# Antibody Fv edits against a Streptomyces NTF2 family protein

The target is a nuclear transport factor 2 (NTF2) family protein from an unclassified Streptomyces.

Target sequence: MSDENRNIVRQALATLLETGSTEALAPLLSEGFTHHRPGGITSTKAEWLAAVEAAIAPTAGMEVGIDHLLADGDHVVVHSRRGLPDGGPEIVVVDLWRVEQGLIAEGWEVIEPVARAAANLSWWEPDAG

Starting Fv, numbered sequentially along each chain: VH: QVQLVQSGAEVKKPGASVKVSCKASGYTFLHFAIHWVRQAPGQGLEWMGWISGYNGATNFAQIFQGRVTLTRDTSISTAYMDLNRLKSDDTAVYYCARLGQFGPIIPLNGLDVWGAGTTVTVSS VL: DIQMTQSPSSLSASVGDRVTITCQASQDISINLNWYQQQPGKAPKLLIYDADTLDTGVPSRFSGSGSGTDFTFTISSLQPEDIGTYYCQQYYRGHTFGGGTKLEIK

Here is the predicted structure of the unmutated complex.
């Protein structure tokens, strides 16, 4: 079950590569698809697809390494490192996807630029300043 | 149909340069990188570098640094590979291939569409 | 640089045989490994990406497995059209192909 859901997420997105168009992505998402980012940012299916469309070209050739690909029940987690095409800094990305009836129903994404990760350490270090 | 069409075979002398073209069709050129891979006769695949369709950013294998130039013309959806100071051991089939990666969603990193290859022969 | 060691370098098998090819990475690459088939005289073709996911239209007799440093490619029942050379490729950092496995029919 969890391996099947992992493969559903990967295979549903594999068909997107054929043309590089979000048109192929839309039928793989549920009609109520919702996407979340930190800070209470929530996107509808239409809003998220528009954001993806805008991001496709600037990320062409982005180098990606998957550190962890995990599945538990309906949820799939992708933990990756990504290098931006313009020689920008490395980022760490965690994507969490919920699958429902063979469709991607919900997503959460956390992006951390590696160069700014030290700013978060003050929560864990009493005198980090 | 997603397709990469490469320029024809080339015969060159040592010390010359060669420019191979790779014309894309059936997809939005700006959304993908084009990789270049060569194969000497009877040998395996050797990765050379890539170019972003969007902004022309490049990356190269260390052994080709300084000898290879990758460019593209977005108005005709075409990528180019220039290799200079040719040697006899540069005789190979040169392939262009599209990196199958779909933006920021989930990383899928396979060379999913290949050109038929361009034979470059370097002989005196 | 991440080196990929592919074995065996060549292999002869009969139609219907189970064929296994391995790839070993010089460091942990998680699942960031693809498999390609190159039939004689043709360009390479992507068969499997991310260690175990079949590309669209690839027959189910092909499969991949593994993570970390050790990866396996399998043809469950060899067909005559499967003759060619098979390559693994890592993409965790940079891009490196294995040396290839030439598959011949007995």
């Amino acid at each position: 079950m969890s391996d099947e859901n992992r493969n559903i997420v990967r295979q549903a997105l594999a068909t997107l590569l054929e043309t590089g168009s979000t048109e192929a992505l839309a039928p793989l998402l549920s009609e109520g698809f919702t996407h979340h980012r930190p800070g209470g940012i929530t996107s509808t299916k239409a809003e998220w697809l528009a954001a993806v469309e805008a991001a496709i070209a600037p990320t062409a050739g982005m180098e990606v390494g998957i550190d962890h690909l995990l599945a538990d029940g309906d949820h799939v987690v992708v933990h990756s490192r990504r290098g931006l095409p313009d020689g920008g800094p490395e980022i760490v990305v965690v994507d969490l996807w919920r699958v429902e009836q063979g469709l991607i129903a919900e997503g959460w994404e956390v992006i951390e630029p590696v160069a700014r990760a030290a700013a978060n350490l003050s929560w864990w270090e009493p005198d980090a300043g | 149909q997603v397709q990469l069409v490469q320029s024809g075979a080339e015969v060159k002398k040592p010390g010359a340069s060669v420019k191979v073209s790779c014309k894309a069709s059936g997809y939005t050129f700006l959304h993908f990188a084009i990789h270049w891979v060569r194969q000497a006769p009877g040998q395996g695949l050797e990765w050379m570098g890539w170019i972003s369709g969007y902004n022309g950013a490049t990356n190269f294998a260390q052994i080709f640094q300084g000898r290879v130039t990758l460019t593209r013309d977005t108005s005709i959806s075409t990528a180019y590979m220039d290799l200079n100071r040719l040697k006899s051991d540069d005789t190979a089939v040169y392939y262009c291939a599209r990196l199958g990666q779909f933006g920021p969603i989930i990383p899928l990193n396979g060379l999913d569409v290949w050109g038929a290859g361009t034979t470059v022969t370097v002989s005196s | 640089d991440i080196q990929m060691t592919q074995s065996p370098s060549s292999l002869s098998a009969s139609v219907g045989d189970r064929v296994t090819i391995t790839c070993q990475a010089s460091q942990d690459i998680s699942i960031n490994l693809n498999w390609y088939q190159q039939q004689p005289g043709k360009a390479p073709k992507l068969l499997i990406y991310d260690a175990d996911t079949l590309d669209t239209g690839v027959p189910s007799r092909f499969s991949g497995s593994g993570s970390g440093t050790d990866f396996t490619f399998t043809i469950s029942s060899l067909q005559p059209e499967d003759i060619g050379t098979y390559y693994c490729q890592q993409y965790y950092r940079g891009h490196t192909f294995g040396g290839g496995t030439k598959l011949e029919i007995k």

Every structure and binding effect described here is computed, not measured.

## VH I105A

VH I105, in CDR-H3, rests against target L13, W48, V52 and W97. Engineered into the starting Fv, the I105A edit is predicted to preserve binding. Alanine keeps target W48 and V52 but loses the other two, so the full bulk of isoleucine seems dispensable. The starting Fv remains the working design.

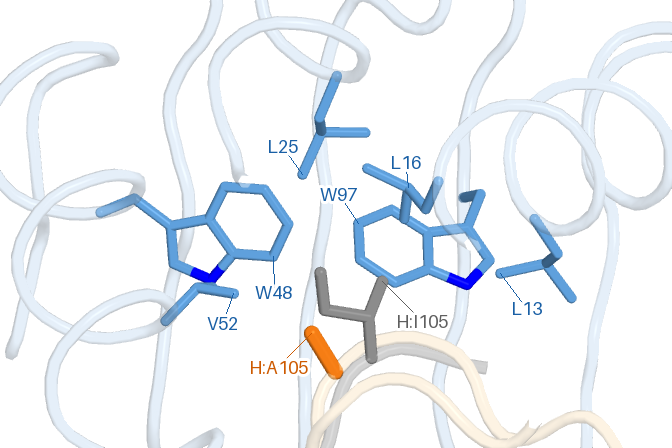
VH I105A with target L13, W48, V52 and W97, showing the old side chain in gray, the new one in orange and the target in blue. Here and below, any dashes link polar atoms that lie close in one sampled model; the text follows the consensus of the predictions, so the two can differ.

## VH L30V/Y54N and VL Y49S

VH L30 grazes target A57 and A60, VH Y54 lies against target A57 and P58, and framework residue VL Y49 brushes target R10 and A14. With all three edits in place, the binder is expected to match the working design, which is retained.

VH V30 stays peripheral, and VL S49 makes no lasting contact. VH N54 gives up target P58 but hydrogen-bonds to the target A57 backbone, while VH A57 picks up target P85. These gains may offset the loss of two aromatic rings.

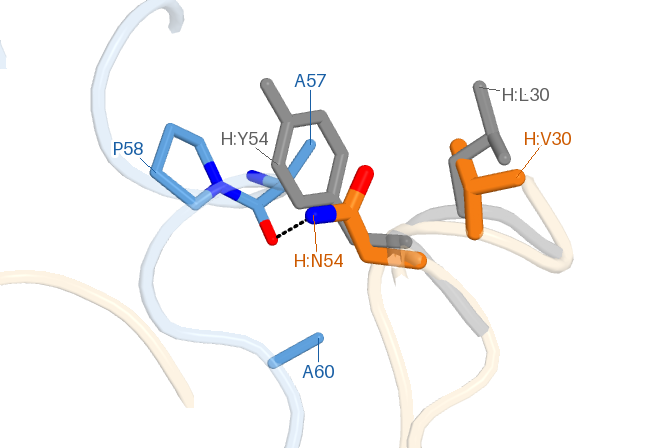
VH L30V/Y54N with target A57, P58 and A60.

## VH G100R

VH G100, in CDR-H3, only just reaches target L17. The G100R variant is predicted to bind about as strongly as the working design and is not adopted. Arginine settles against target L17, suggesting room for a side chain but little reward for this one.

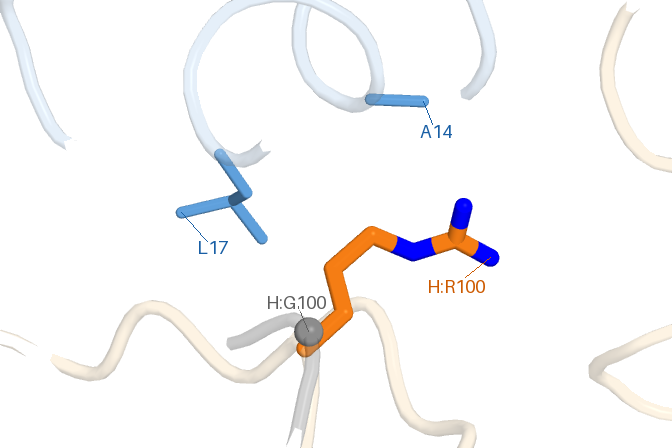
VH G100R with target A14 and L17.

## VH L30T

VH L30, in CDR-H1, skims target A57 and A60. Threonine here gives a binder modelled as on par with the working design, so leucine stays. The contacts remain marginal, as with valine, which probably explains the tolerance for a smaller, more polar residue.

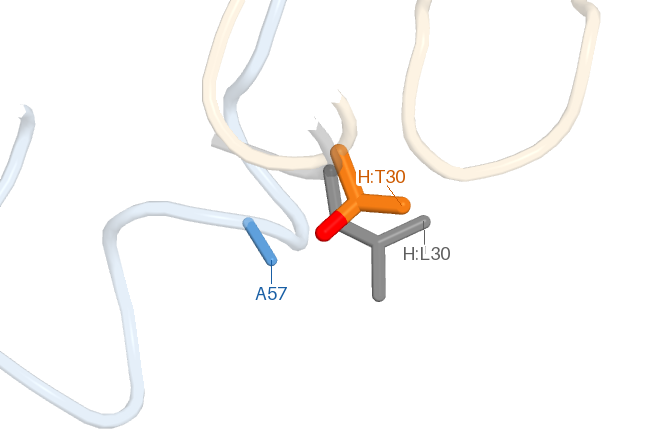
VH L30T with target A57.

## VL I31L

VL I31, in CDR-L1, sits against target I66 and L69. No effect on affinity is expected from I31L, and it is not kept. Leucine covers the same pair, while VH P104 gains target V52 and VH I105 gains target L25. Either isomer appears to suit this nonpolar patch.

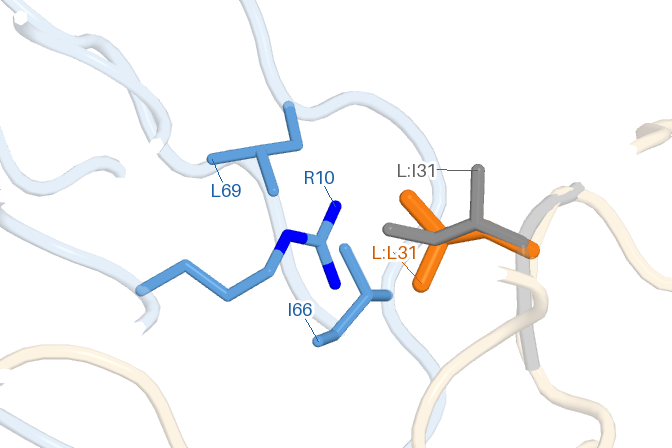
VL I31L with target R10, I66 and L69.

## VL G94D

VL G94, in CDR-L3, has no stable contact with the target. Introducing G94D leaves predicted binding about the same, and the working design keeps glycine. The aspartate lies near the like charge of target E63, and VH A57 gains target P85. Any repulsion is apparently small or compensated.

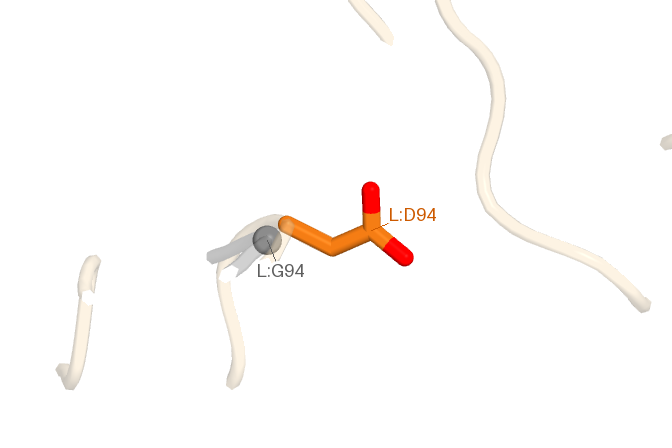
VL G94D, with no target residue close enough to draw.

## VH R98K

VH R98, at the base of CDR-H3, hydrogen-bonds to the backbone of target L17. With R98K in place, the binder is predicted to fall far short of the working design. It cannot be placed reliably on the target, so its contacts are unknown. Positive charge alone seems insufficient, and arginine's reach or flat guanidinium group may matter.

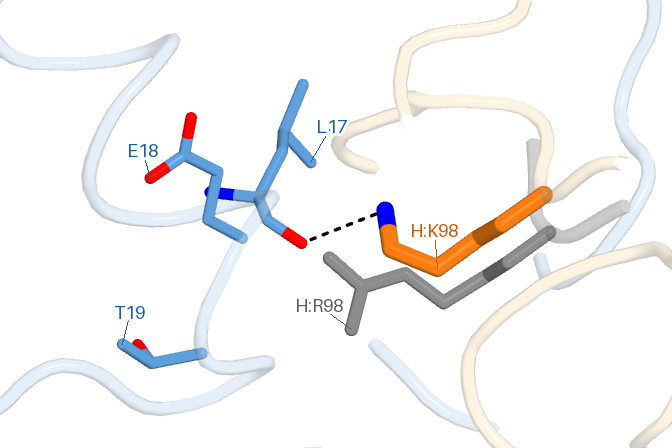
VH R98K with target L17, E18 and T19.

## VH F32Q

VH F32, in CDR-H1, leans on target L17 and G20. The F32Q variant is expected to bind less strongly and is dropped. No dependable binding geometry emerges, but a flexible, polar amide is plausibly a poor substitute for a ring against leucine.

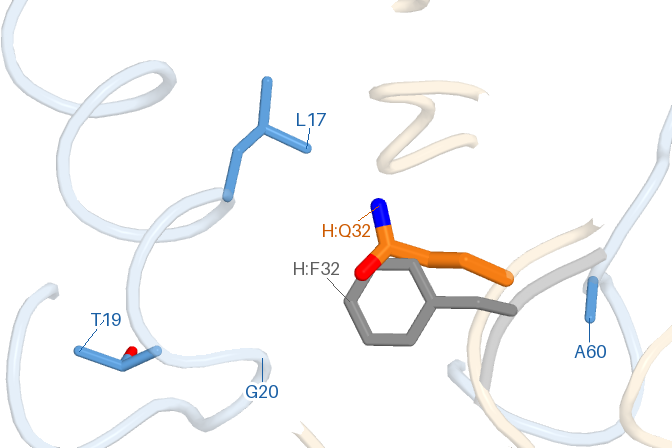
VH F32Q with target L17, T19, G20 and A60.

## VL Y92F

VL Y92, in CDR-L3, hydrogen-bonds to target D67. It also lies against target R81 and bonds to it through its own backbone. Y92F gives a poorer predicted binder than the working design, so tyrosine stays. The variant's placement is uncertain, but the edit removes only the hydroxyl, which points to the bond with target D67 as important.

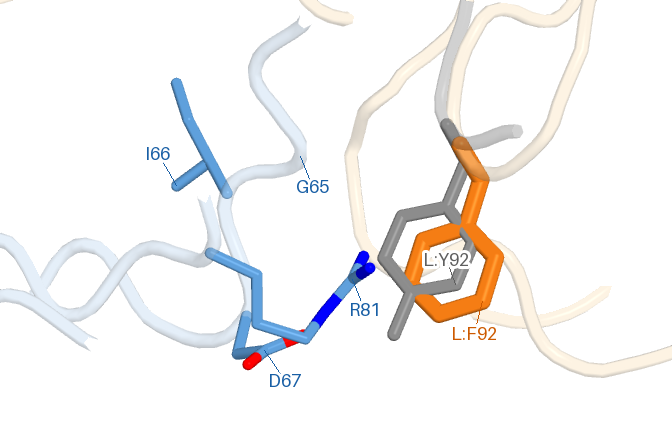
VL Y92F with target G65, I66, D67 and R81.

## VH G100S/I105L/N109S

VH G100 grazes target L17, VH I105 contacts target L13, W48, V52 and W97, and VH N109 hydrogen-bonds to the target V64 backbone. No net effect on affinity is expected, and the working design is unchanged.

VH S100 meets target L17, VH L105 holds only target W48 and V52, and VH S109 has no persistent partner. The asparagine's bond may be expendable in this combination, though the edits could mask one another.

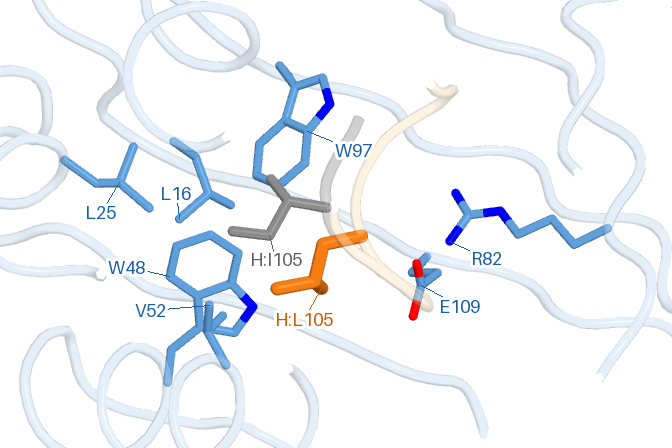
VH I105L with target L16, L25, W48, V52 and W97.

## VH R98N

This edit puts a short, neutral amide where VH R98 bonds to the target L17 backbone. Engineered into the working design, R98N greatly loosens predicted binding and is discarded. The modelled complex is unreliable. Asparagine can donate hydrogen bonds, but probably cannot span the same distance.

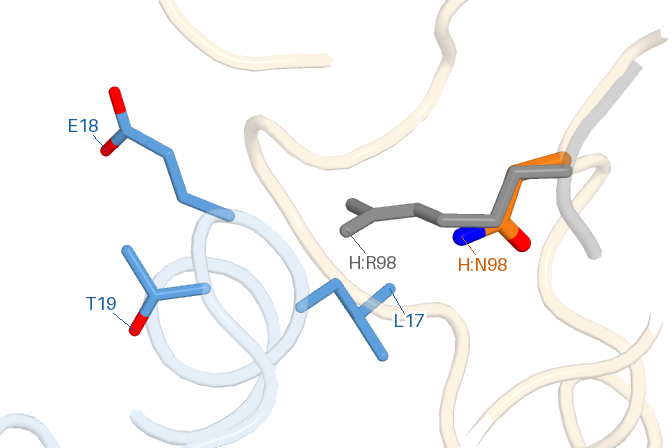
VH R98N laid onto the working design's pose, with target L17, E18 and T19.

## VH R98M

Here a long, nonpolar side chain replaces the arginine that bonds to the target L17 backbone. With R98M in place, the binder is predicted to underperform the working design by a wide margin, again without a trustworthy pose. Together, lysine, asparagine and methionine suggest that charge, hydrogen bonding or length is not enough without arginine's particular geometry. VH R98 stays.

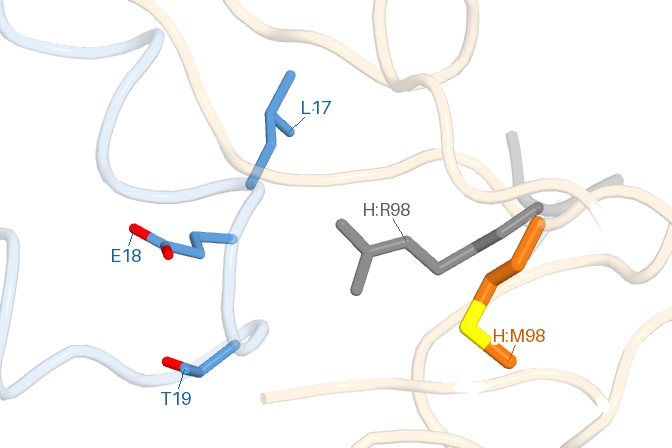
VH R98M laid onto the working design's pose, with target L17, E18 and T19.

## VH G103L/G110A and VL T53S

In CDR-H3, VH G103 lightly touches target T59, M62 and R82, while VH G110 has no regular target partner. VL T53, in CDR-L2, rests on target R10 and hydrogen-bonds to it. The variant is predicted to bind more strongly and becomes the working design.

VH L103 packs against target T59, M62 and V64, and its backbone bonds to target R82. VH A110 makes no lasting contact, and VL S53 only brushes target R10. Nearby, VH Q101 gains target G61, VH F102 trades target I56 for L13, and VH P104 trades target A55 for W48. VH S52 loses its bond to the target A60 backbone. Leucine covering a largely nonpolar patch is a plausible cause, but none of the three edits is tested alone.

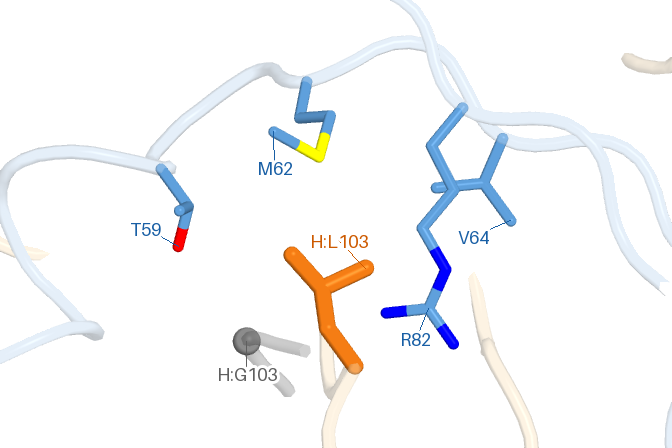
VH G103L with target T59, M62, V64 and R82.

## VH L108I

In the new working design, VH L108 of CDR-H3 contacts target L17. L108I gives a better predicted binder and is carried forward. Isoleucine reaches both target L13 and L17, so its branching may fit this helix face better. VH R98 also gains a bond to the target E18 backbone, while VH I105 loses target L25 and VH N109 loses its bond to the target M62 backbone.

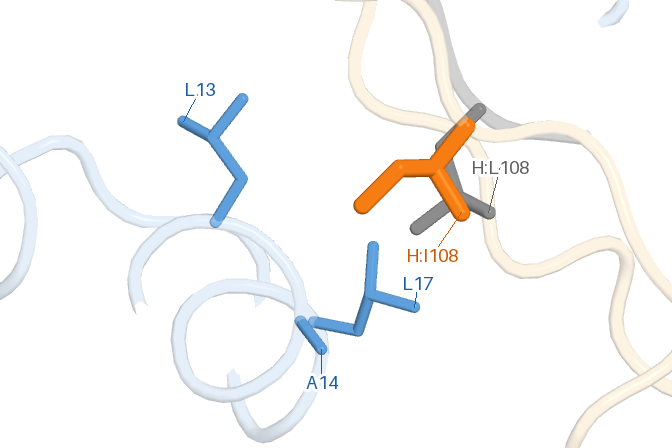
VH L108I with target L13, A14 and L17.

## VL Y91I

VL Y91, in CDR-L3, presses on target V64. The computed effect of Y91I on affinity is beneficial, and the edit joins the working design. Isoleucine hardly reaches target V64. VH N109 regains its bond to target M62, but VH R98 loses target E18 and VH L103 loses target V64. These contacts do not readily explain the gain.

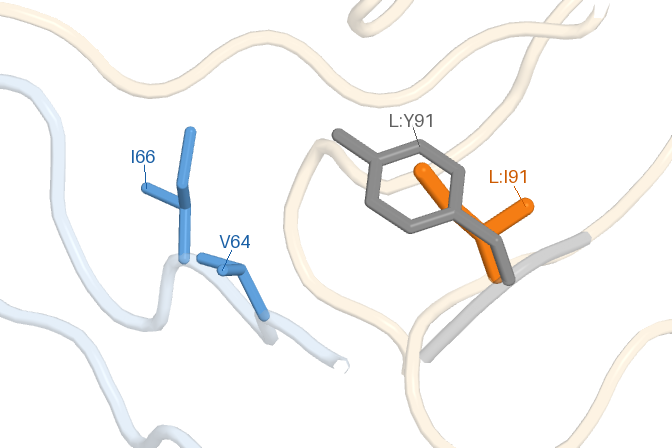
VL Y91I with target V64 and I66.

## VH F32W/P107Y/N109V

VH F32 now touches target G20, VH P107 sits on target V64 and I66, and VH N109 bonds to the target M62 backbone. Built into the working design, the three edits sharply weaken predicted binding and are not kept.

VH W32 makes only glancing contacts. VH Y107 meets target I66 and V78 and hydrogen-bonds to target D95 and W97, while VH V109 rests on target V64. VH F102 shifts from target L13 to M62, V64 and R82, and VH Q101 loses its bonds to the target G61 and M62 backbone. Rearranging CDR-H3 may cost more than the new contacts return, although no single edit can be blamed.

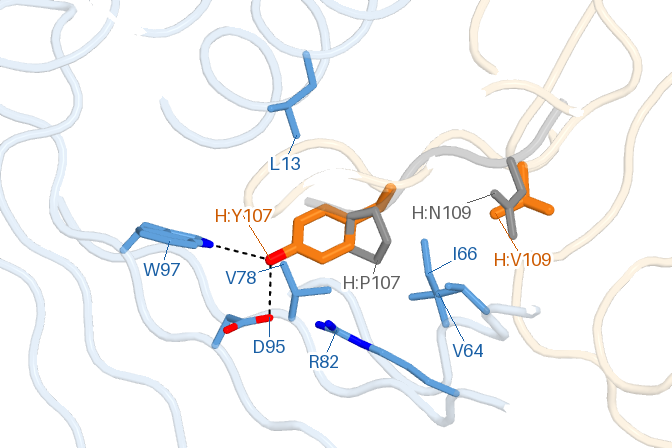
VH P107Y/N109V with target V64, I66, V78, D95 and W97.

## VL R93F

VL R93, in CDR-L3, forms a salt bridge with target E90 and lies against target R81 despite their like charges. With R93F in place, the binder is expected to fall well below the working design, so arginine stays. Phenylalanine finds no stable partner. Despite a few gains elsewhere, VH Q101 loses its bond to target G61, and VH F102 loses target L13 and L25. The salt bridge probably outweighs any repulsion from target R81.

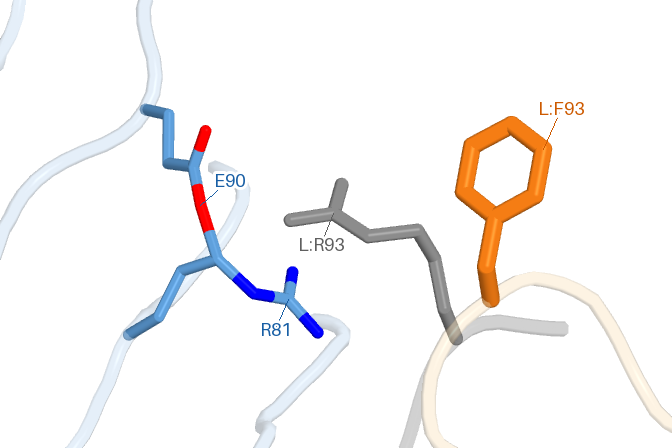
VL R93F with target R81 and E90.

## VH G103L/L108I/G110A and VL T53S/Y91I

The best design overall carries these five edits. It is predicted to bind far better than the starting Fv, with moderate confidence in the modelled interface.

Final Fv: VH: QVQLVQSGAEVKKPGASVKVSCKASGYTFLHFAIHWVRQAPGQGLEWMGWISGYNGATNFAQIFQGRVTLTRDTSISTAYMDLNRLKSDDTAVYYCARLGQFLPIIPINALDVWGAGTTVTVSS VL: DIQMTQSPSSLSASVGDRVTITCQASQDISINLNWYQQQPGKAPKLLIYDADSLDTGVPSRFSGSGSGTDFTFTISSLQPEDIGTYYCQQIYRGHTFGGGTKLEIK

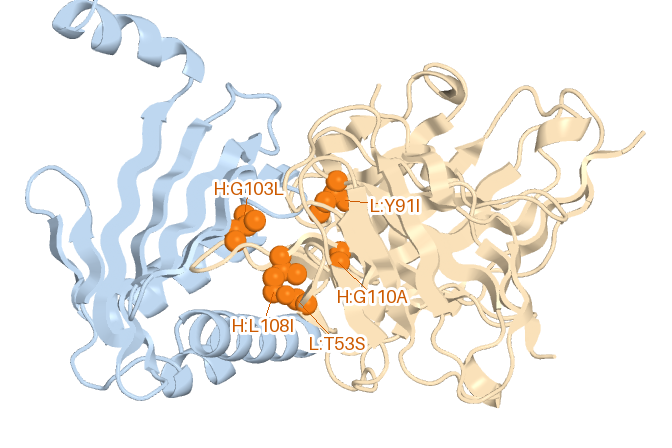
The final complex, with the target in pale blue, the binder in pale orange and the side chains that differ from the start as orange spheres.

## What this target wants from a binder

The predictions favor a hydrophobic CDR-H3, from VH F102 to I108, against target helix residues L13, L17, W48 and V52 and strand residues V64, I66 and W97. They prefer isoleucine to leucine at VH 108 and to tyrosine at VL 91. Leucine at VH 103, facing target T59 and M62, is supported only alongside its two companion edits.

Around this core, they favor arginine at VH 98 for the target L17 backbone, phenylalanine at VH 32 beside target G20, tyrosine at VL 92 for target D67, and arginine at VL 93 for target E90. VH 30, 100 and 105 and VL 31 and 94 tolerate the replacements tried, without predicted gain.

The predictions argue against replacing either arginine, removing the VL Y92 hydroxyl, putting glutamine at VH 32, or combining VH F32W/P107Y/N109V. Even conservative edits can lower predicted affinity where they alter a hydrogen-bonding group.